# Nanobody mutations at the helical face of a RelE/ParE toxin

A lone tyrosine supplies the only aromatic ring in a site otherwise made largely of aliphatic and charged side chains. This mostly helical surface belongs to the target, a type II toxin-antitoxin system RelE/ParE family toxin from Pseudomonadota.

Target sequence: MPGRPVIPTRLAKQDVEDELTHYLVDEGSEQAALGFIAEIEQAYDRLAKHPNIGSPRYGYELSLPGLRSWPLDRYAHLIFYIEREDHVEVWRMLNGKRDIPAWLLNDDSAFH

Starting nanobody sequence: EVQLVESGGGLVQAGGSLRLSCVASGIAVSDEIMAWYRQPPGNERDWVATIVRPFTLYADSVKGRFTVSRDNAKNTLYLQMNSLEPEDTATYYCWDLYYAIWGQGTLVTVSS

Predicted complex (target, then binder):
């Protein structure tokens, strides 16, 4: 199925790797890791095709025009992304149950 | 400019072996979370295996028969398929999690 390229930032890649390491090493659960990967695959495929479906809520709260978020289904994570002219740029993959960090609200490091 | 190109499919008798290749460009396979999927004729796409350093995870239906490996010098992901069964007949795709990109697929047909 065609769609725009989904291009993650370095931080977004690190977010996913950190969560997978947590599931595989700390929890020892291949099933949790595989479920997480499967939901990311489905989410990225959907965002590649329909980048405007995510909530603009955090974009408004953080005064970052264009920032959207998309929740995973069985996991508490949110994909933070922005639609660019020719791709979807994924900024972060953050666990919503682990406090959306105050640094996201006061620090623009996720956006460099 | 990220591209994945699968090759190595073909016709093989049950009990035989094949090795599929997924040559990547625009990314380094060593840095990515990558997977193999397959789509049997007339059916939905099924997950086969995922490599997420240093782990490799397999679907129960292929454990012990299939092995994923990388050759970083050739920027290639491999799927070694042994003890093939007619139920393994499918178009095989490699997939990159971060870029949400699929290859075009390579057809494997296992005759009884």
């Amino acid at each position: 199925m065609p769609g725009r390229p989904v291009i993650p930032t370095r931080l977004a890649k690190q977010d996913v790797e950190d969560e997978l390491t947590h599931y595989l090493v700390d929890e020892g659960s291949e099933q949790a890791a595989l479920g997480f990967i499967a939901e990311i695959e489905q989410a990225y495929d959907r965002l590649a095709k329909h980048p405007n479906i995510g909530s603009p809520r955090y974009g408004y709260e953080l005064s970052l025009p264009g920032l959207r978020s998309w929740p995973l289904d069985r996991y508490a994570h949110l994909i933070f992304y922005i639609e660019r002219e020719d791709h979807v740029e994924v900024w972060r993959m953050l666990n919503g149950k682990r406090d959306i960090p105050a640094w996201l609200l006061n620090d623009d490091s996720a956006f460099h | 400019e990220v591209q994945l190109v699968e090759s190595g499919g073909g016709l093989v008798q049950a009990g035989g072996s094949l090795r599929l290749s997924c040559v990547a460009s625009g990314i380094a396979v060593s840095d990515e979370i990558m997977a193999w999927y397959r789509q049997p004729p007339g059916n939905e796409r099924d997950w086969v295996a995922t490599i997420v350093r240093p782990f490799t995870l397999y679907a129960d239906s292929v454990k012990g028969r299939f092995t994923v490996s990388r050759d970083n010098a050739k920027n290639t992901l491999y799927l070694q398929m042994n003890s093939l069964e007619p139920e393994d007949t499918a178009t095989y795709y490699c997939w990159d999690l971060y870029y949400a990109i699929w290859g075009q697929g390579t057809l494997v047909t296992v005759s009884s």

All structures and binding outcomes described here were computed rather than measured. Numbering is sequential along each chain and follows no antibody scheme. Each variant was made from the best nanobody so far, termed the parent.

## F55Y+Y98F

Phe55 in CDR2 rested on target Leu24 and Val25. Tyr98 in CDR3 lay against target Pro8, Lys13 and Val16, hydrogen bonding to Glu17 and the Lys13 backbone. The variant ranked better and became the parent. Tyr55 kept the same partners, while Phe98 contacted target Lys13, Val16 and Glu17 without those hydrogen bonds. The bonds therefore seemed dispensable, although neither mutation could be credited alone.

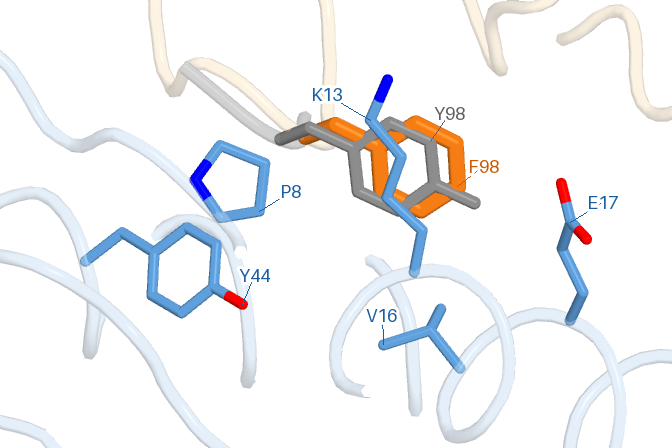
Y98F, with the old side chain gray, the new one orange, and target Pro8, Lys13, Val16, Glu17 and Tyr44 blue. Each close-up shows one of several predicted models, with close polar atoms joined by dashes; the text counts only contacts that most of the models share.

## L97D+A100L

In CDR3, Leu97 sat against target Ile37 and Ile40, and Ala100 against target Val6 and Tyr44. Predicted binding was greatly reduced, and no reliable pose emerged. The cost of burying a carboxylate beside two isoleucines was a likely cause, though the larger Leu100 may have contributed.

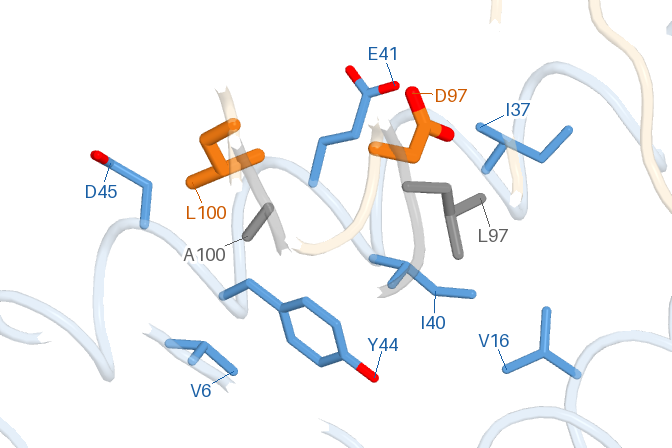
L97D+A100L near target Val6, Ile37, Ile40 and Tyr44.

## A28L

Ala28 in CDR1 made no consistent contact with the toxin. With leucine there, predicted binding was essentially unchanged, and the parent was kept. Leu28 found no steady partner either, suggesting that this position lay outside the interface.

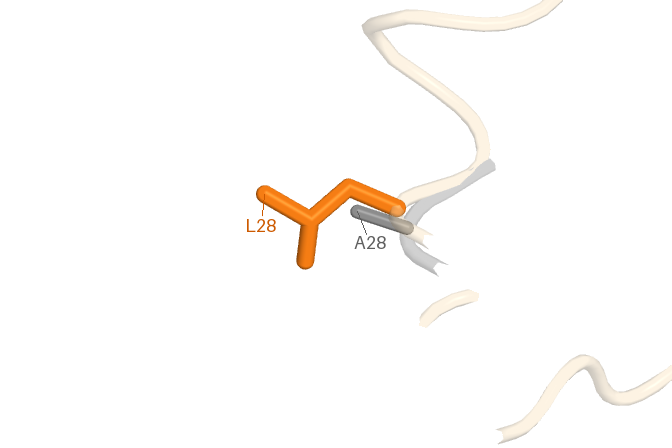
A28L, with no target residue near enough to be drawn.

## D31T+F98R

Asp31 in CDR1 grazed target Glu17, while Phe98 lay on target Lys13, Val16 and Glu17. This pair ranked far worse and could not be placed with confidence. Arg98 plausibly sacrificed ring packing while bringing positive charge near target Lys13, but its effect was not isolated.

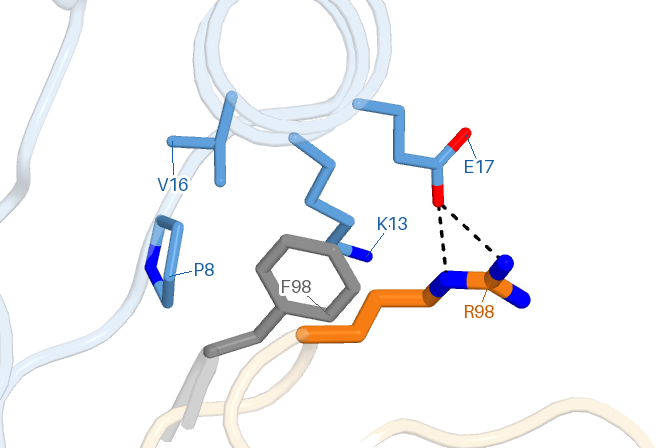
F98R beside target Pro8, Lys13, Val16 and Glu17.

## L97K+Y99F

Leu97 contacted target Ile37 and Ile40, and Tyr99, further along CDR3, contacted target Pro8 and Lys13. The result was a far poorer predicted binder with no dependable pose. Since Y99F removed only a hydroxyl, a lysine charge on the hydrophobic patch seemed the likelier problem.

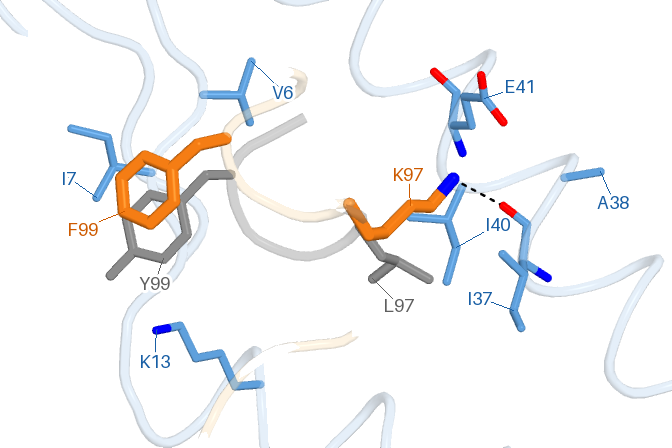
L97K+Y99F near target Ile7, Lys13, Ile37 and Ile40.

## A100I

The methyl group of Ala100 touched target Val6 and Tyr44. Isoleucine ranked about the same and was not carried forward. It kept both partners, and contacts gained elsewhere, including a salt bridge from framework Lys63 to target Glu30, came with the loss of binder Trp102 packing against target Glu41. Position 100 apparently had room for extra hydrophobic bulk without benefiting from it.

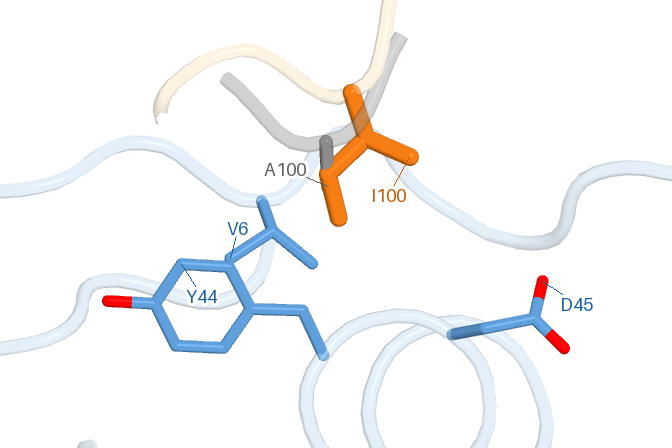
A100I beside target Val6, Tyr44 and Asp45.

## L97P+F98Y

Leu97 lay on target Ile37 and Ile40, and Phe98 on target Lys13, Val16 and Glu17. Together, the mutations were predicted to impair binding. The nanobody shifted: Pro97 met target Glu41, while Tyr98 moved to target Pro8 and Tyr44 and made a backbone-to-backbone hydrogen bond with Val6. Because tyrosine had been accommodated in the starting design, proline's constrained backbone was the more probable source of the rearrangement.

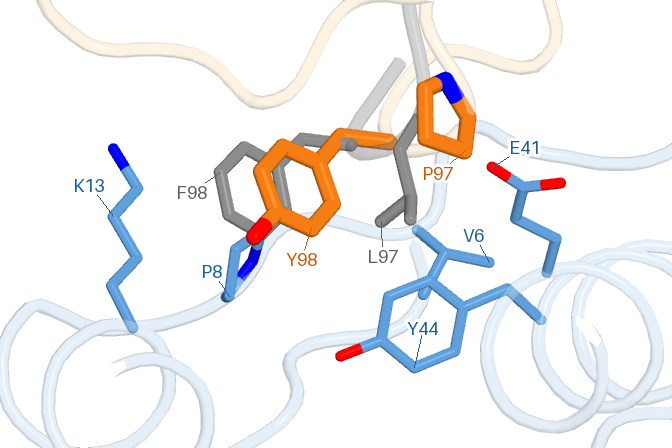
L97P+F98Y near target Val6, Pro8, Glu41 and Tyr44, with the old binder laid onto the new pose.

## Y55R+L97N

Tyr55 covered target Leu24 and Val25, and Leu97 covered target Ile37 and Ile40. The variant ranked far worse, with no trustworthy binding geometry. Both mutations set polar groups against aliphatic surfaces, so either could have been responsible.

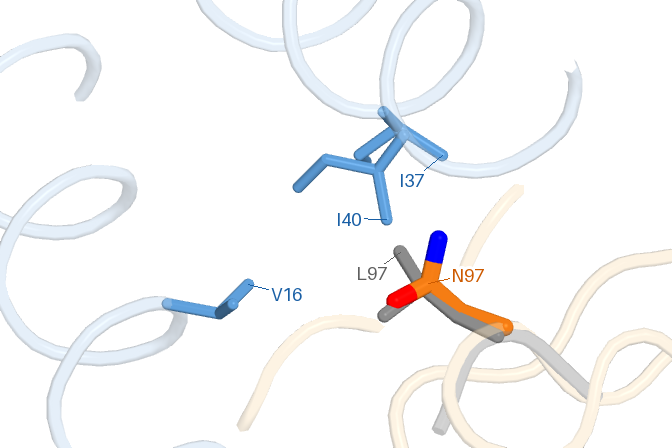
L97N beside target Val16, Ile37 and Ile40.

## F98I

The Phe98 ring spanned target Lys13, Val16 and Glu17. This single mutation sharply reduced predicted binding and left the pose uncertain. Hydrophobicity alone appeared insufficient here, perhaps because a short, β-branched side chain could not lie along the helix as a flat ring did.

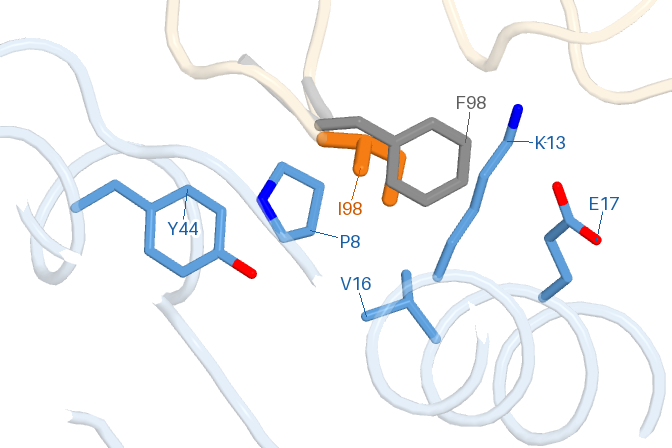
F98I among target Pro8, Lys13, Val16, Glu17 and Tyr44.

## F98N+Y99K

Phe98 touched target Lys13, Val16 and Glu17, and Tyr99 touched target Pro8 and Lys13. Replacing both gave a much poorer predicted binder that could not be reliably positioned. Given F98I, losing the ring at position 98 may have been enough, leaving the effect of Lys99 unknown.

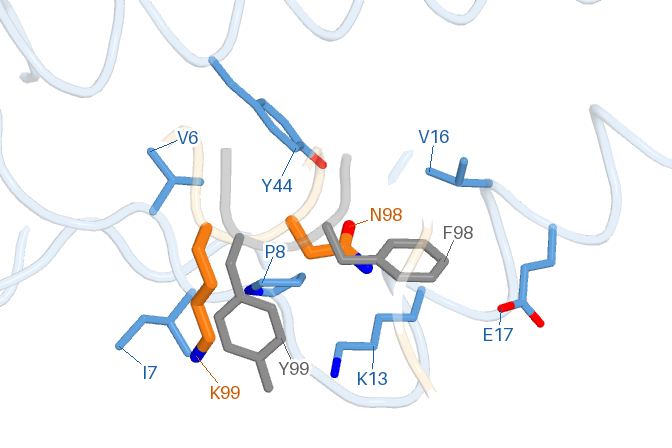
F98N+Y99K near target Pro8, Lys13, Val16 and Glu17.

## L57I+Y99L

Leu57 in CDR2 reached target Leu24, Glu30 and Leu34, while Tyr99 leaned on target Pro8 and Lys13. Predicted binding was about unchanged, so the parent stood. Ile57 lost target Leu24, and Leu99 had no stable partner, but salt bridges appeared from binder Arg53 and Lys63 to target Glu17 and Glu30, respectively. These may have offset the lost packing, and a ring at position 99 seemed unnecessary.

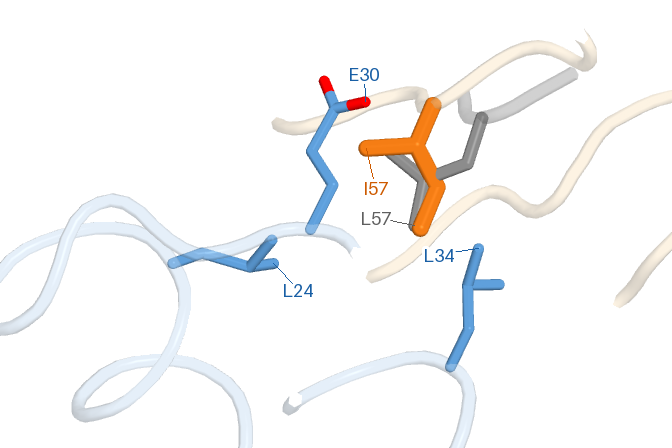
L57I beside target Leu24, Glu30 and Leu34.

## L97F+Y99T

Leu97 rested against target Ile37 and Ile40, and Tyr99 against target Pro8 and Lys13. The combination ranked far worse and yielded no convincing pose. As position 99 had already tolerated losing its ring, a poor fit of the bulkier Phe97 was the likelier explanation.

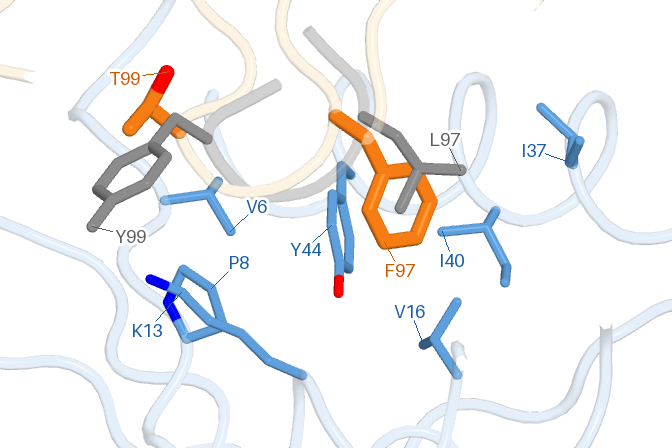
L97F+Y99T near target Pro8, Lys13, Ile37 and Ile40.

## V52L+L97Y

Val52 in CDR2 only brushed target Leu20, Leu24 and Ile37, while Leu97 pressed on target Ile37 and Ile40. Enlarging both was predicted to impair binding severely. No reliable complex was obtained, so crowding around their shared neighbour, target Ile37, remained a conjecture.

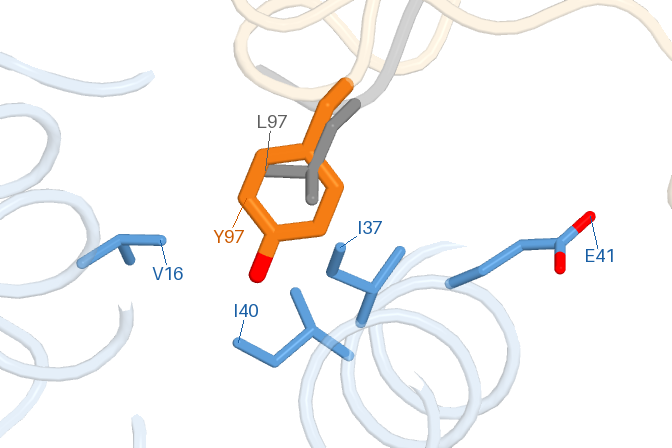
L97Y beside target Val16, Ile37, Ile40 and Glu41.

## D31K

Asp31 sat at the rim of the interface, in marginal contact with target Glu17. Reversing its charge improved predicted binding, and this variant became the parent. Lys31 likewise scarcely reached that glutamate, while binder Val52 gained packing against target Leu24 and binder Tyr99 a hydrogen bond to target Lys13. Exchanging repulsion for attraction probably helped, since charges interact even without a salt bridge.

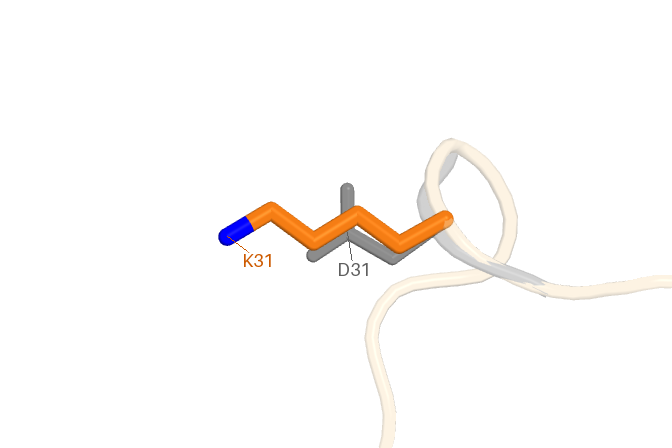
D31K, with no target residue close enough to be drawn.

## E32S+L97F

Glu32 in CDR1 formed a salt bridge with target Lys13, and Leu97 contacted target Ile37 and Ile40. Predicted binding fell steeply, and the pose was unresolved. Serine could not supply the ion pair, which may have compounded an awkward fit at position 97.

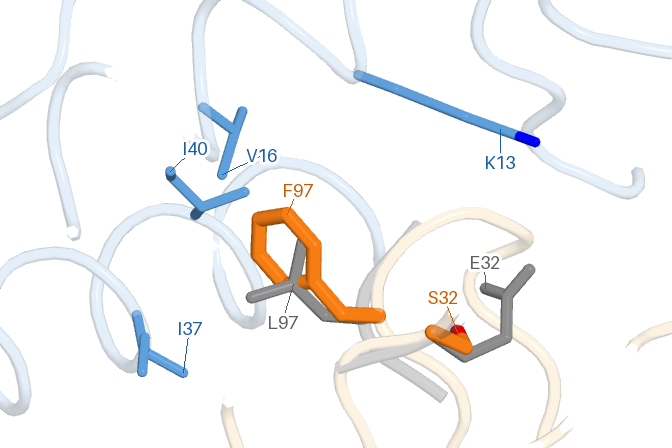
E32S+L97F near target Lys13, Val16, Ile37 and Ile40.

## L97F+A100R

Leu97 met target Ile37 and Ile40, while Ala100 met target Val6 and Tyr44. The variant ranked worse. Phe97 retained both isoleucines and added target Glu41, and Arg100 lay against target Met1 and Tyr44 and formed a salt bridge with Asp45. However, binder Trp95 lost target Ile37, among other changes. The arginine may have steadied a pose that Phe97 otherwise disfavored.

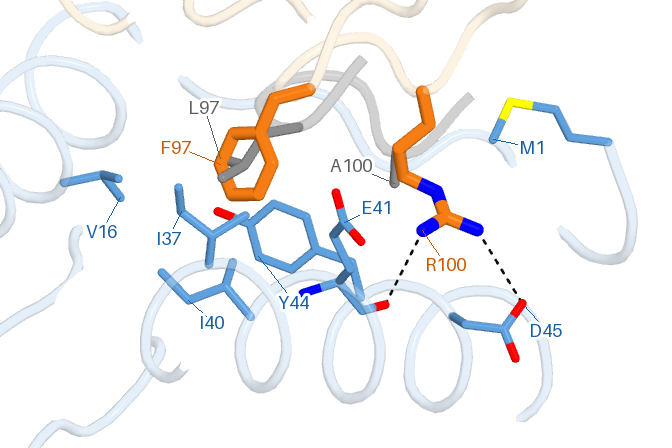
L97F+A100R near target Met1, Ile37, Ile40, Tyr44 and Asp45.

## E32S+A100R

Glu32 paired with target Lys13, and Ala100 touched target Val6 and Tyr44. This was a poorer predicted binder than the parent. Ser32 made no lasting contact, and binder Leu97 lost target Ile40. Arg100 contacted target Tyr44 and Ala48 and bridged to Asp45, but also approached the toxin's positively charged Lys49. That repulsion and the missing ion pair could each have contributed.

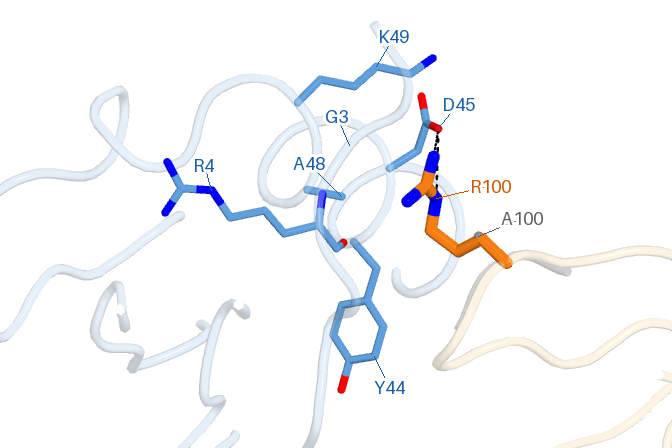
A100R near target Tyr44, Asp45, Ala48 and Lys49, with the old binder laid onto the new pose.

## Y55H+F98Y

Tyr55 lay over target Leu24 and Val25, and Phe98 over target Lys13, Val16 and Glu17. Predicted binding was strongly reduced. His55 hydrogen bonded to target Glu30 instead, Tyr98 contacted target Glu17 and Leu20, and binder Glu32 lost its salt bridge. Histidine may have been too polar for the aliphatic patch, although a penalty from the restored hydroxyl at position 98 could not be excluded.

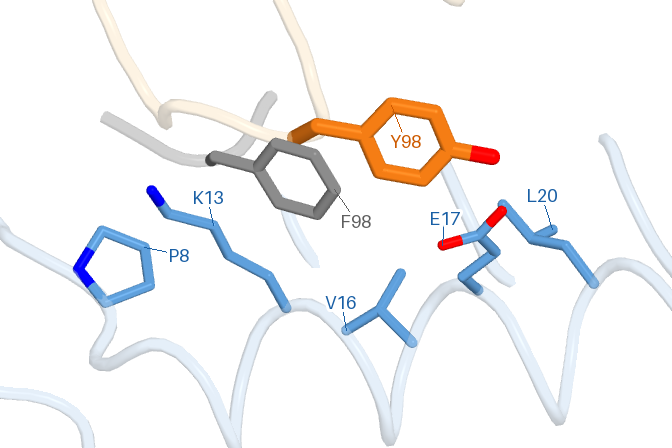
F98Y among target Pro8, Lys13, Val16, Glu17 and Leu20.

## Y99T+A100R

Tyr99 touched target Pro8 and Lys13, hydrogen bonding to the latter, and Ala100 touched target Val6 and Tyr44. The variant ranked far better and became the parent. Thr99 had no steady partner, whereas Arg100 lay along target Glu41 and Tyr44 and formed a salt bridge with Asp45. Binder Arg53 and Lys63 gained salt bridges to target Glu17 and Glu30, and binder Trp95 a hydrogen bond to target Glu41.

The Arg100 bridge had also appeared in two poorer variants, so it did not guarantee improvement. With binder Glu32 and Leu97 intact, the smaller Thr99 may have let the loop settle more favorably, but neither mutation was tested alone.

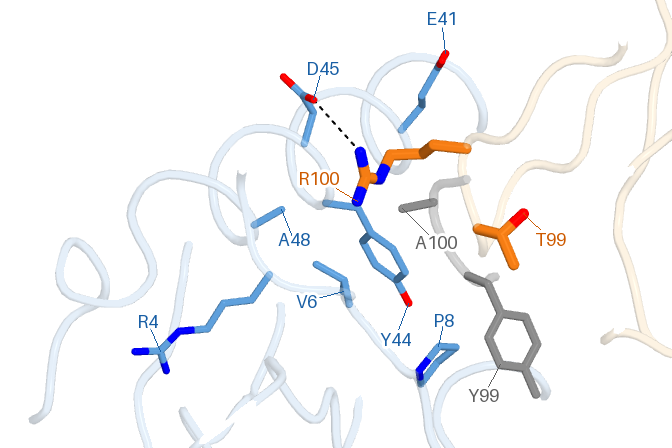
Y99T+A100R near target Val6, Pro8, Glu41, Tyr44 and Asp45.

## The resulting design

The best design carried D31K+F55Y+Y98F+Y99T+A100R. It ranked far better than the starting nanobody, and its interface was modelled with confidence.

Final sequence: EVQLVESGGGLVQAGGSLRLSCVASGIAVSKEIMAWYRQPPGNERDWVATIVRPYTLYADSVKGRFTVSRDNAKNTLYLQMNSLEPEDTATYYCWDLFTRIWGQGTLVTVSS

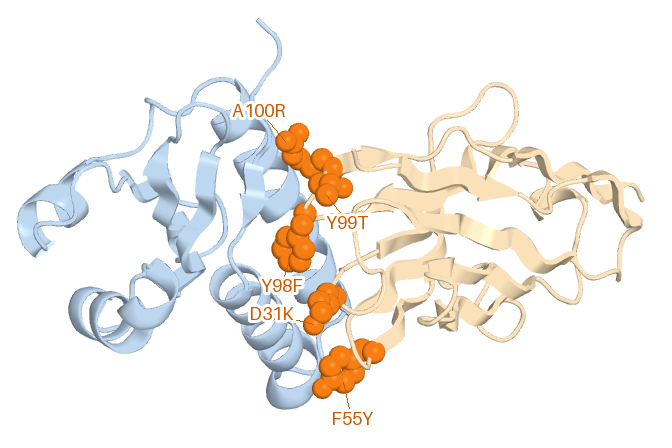
The final complex, with the target pale blue, the binder pale orange and the side chains that differ from the start as orange spheres.

The predictions favored a closely fitted hydrophobic centre in CDR3, with leucine at position 97 against target Ile37 and Ile40, and an aromatic ring, preferably phenylalanine, at position 98 against target Pro8, Lys13, Val16 and Tyr44. Binder Trp95 adjoined this centre, while binder Trp47, Val52, Tyr55 and Leu57 covered the toxin's Leu20, Leu24, Val25 and Leu34.

Around this packing, they favored complementary charges: binder Glu32 opposite target Lys13, binder Lys31 and Arg53 near target Glu17, binder Lys63 at target Glu30, and binder Arg100, accompanied by a small Thr99, at target Asp45. They argued against removing the ring at position 98 and, less directly because these mutations always had a partner, against replacing Leu97, neutralizing Glu32, or placing histidine or arginine at position 55.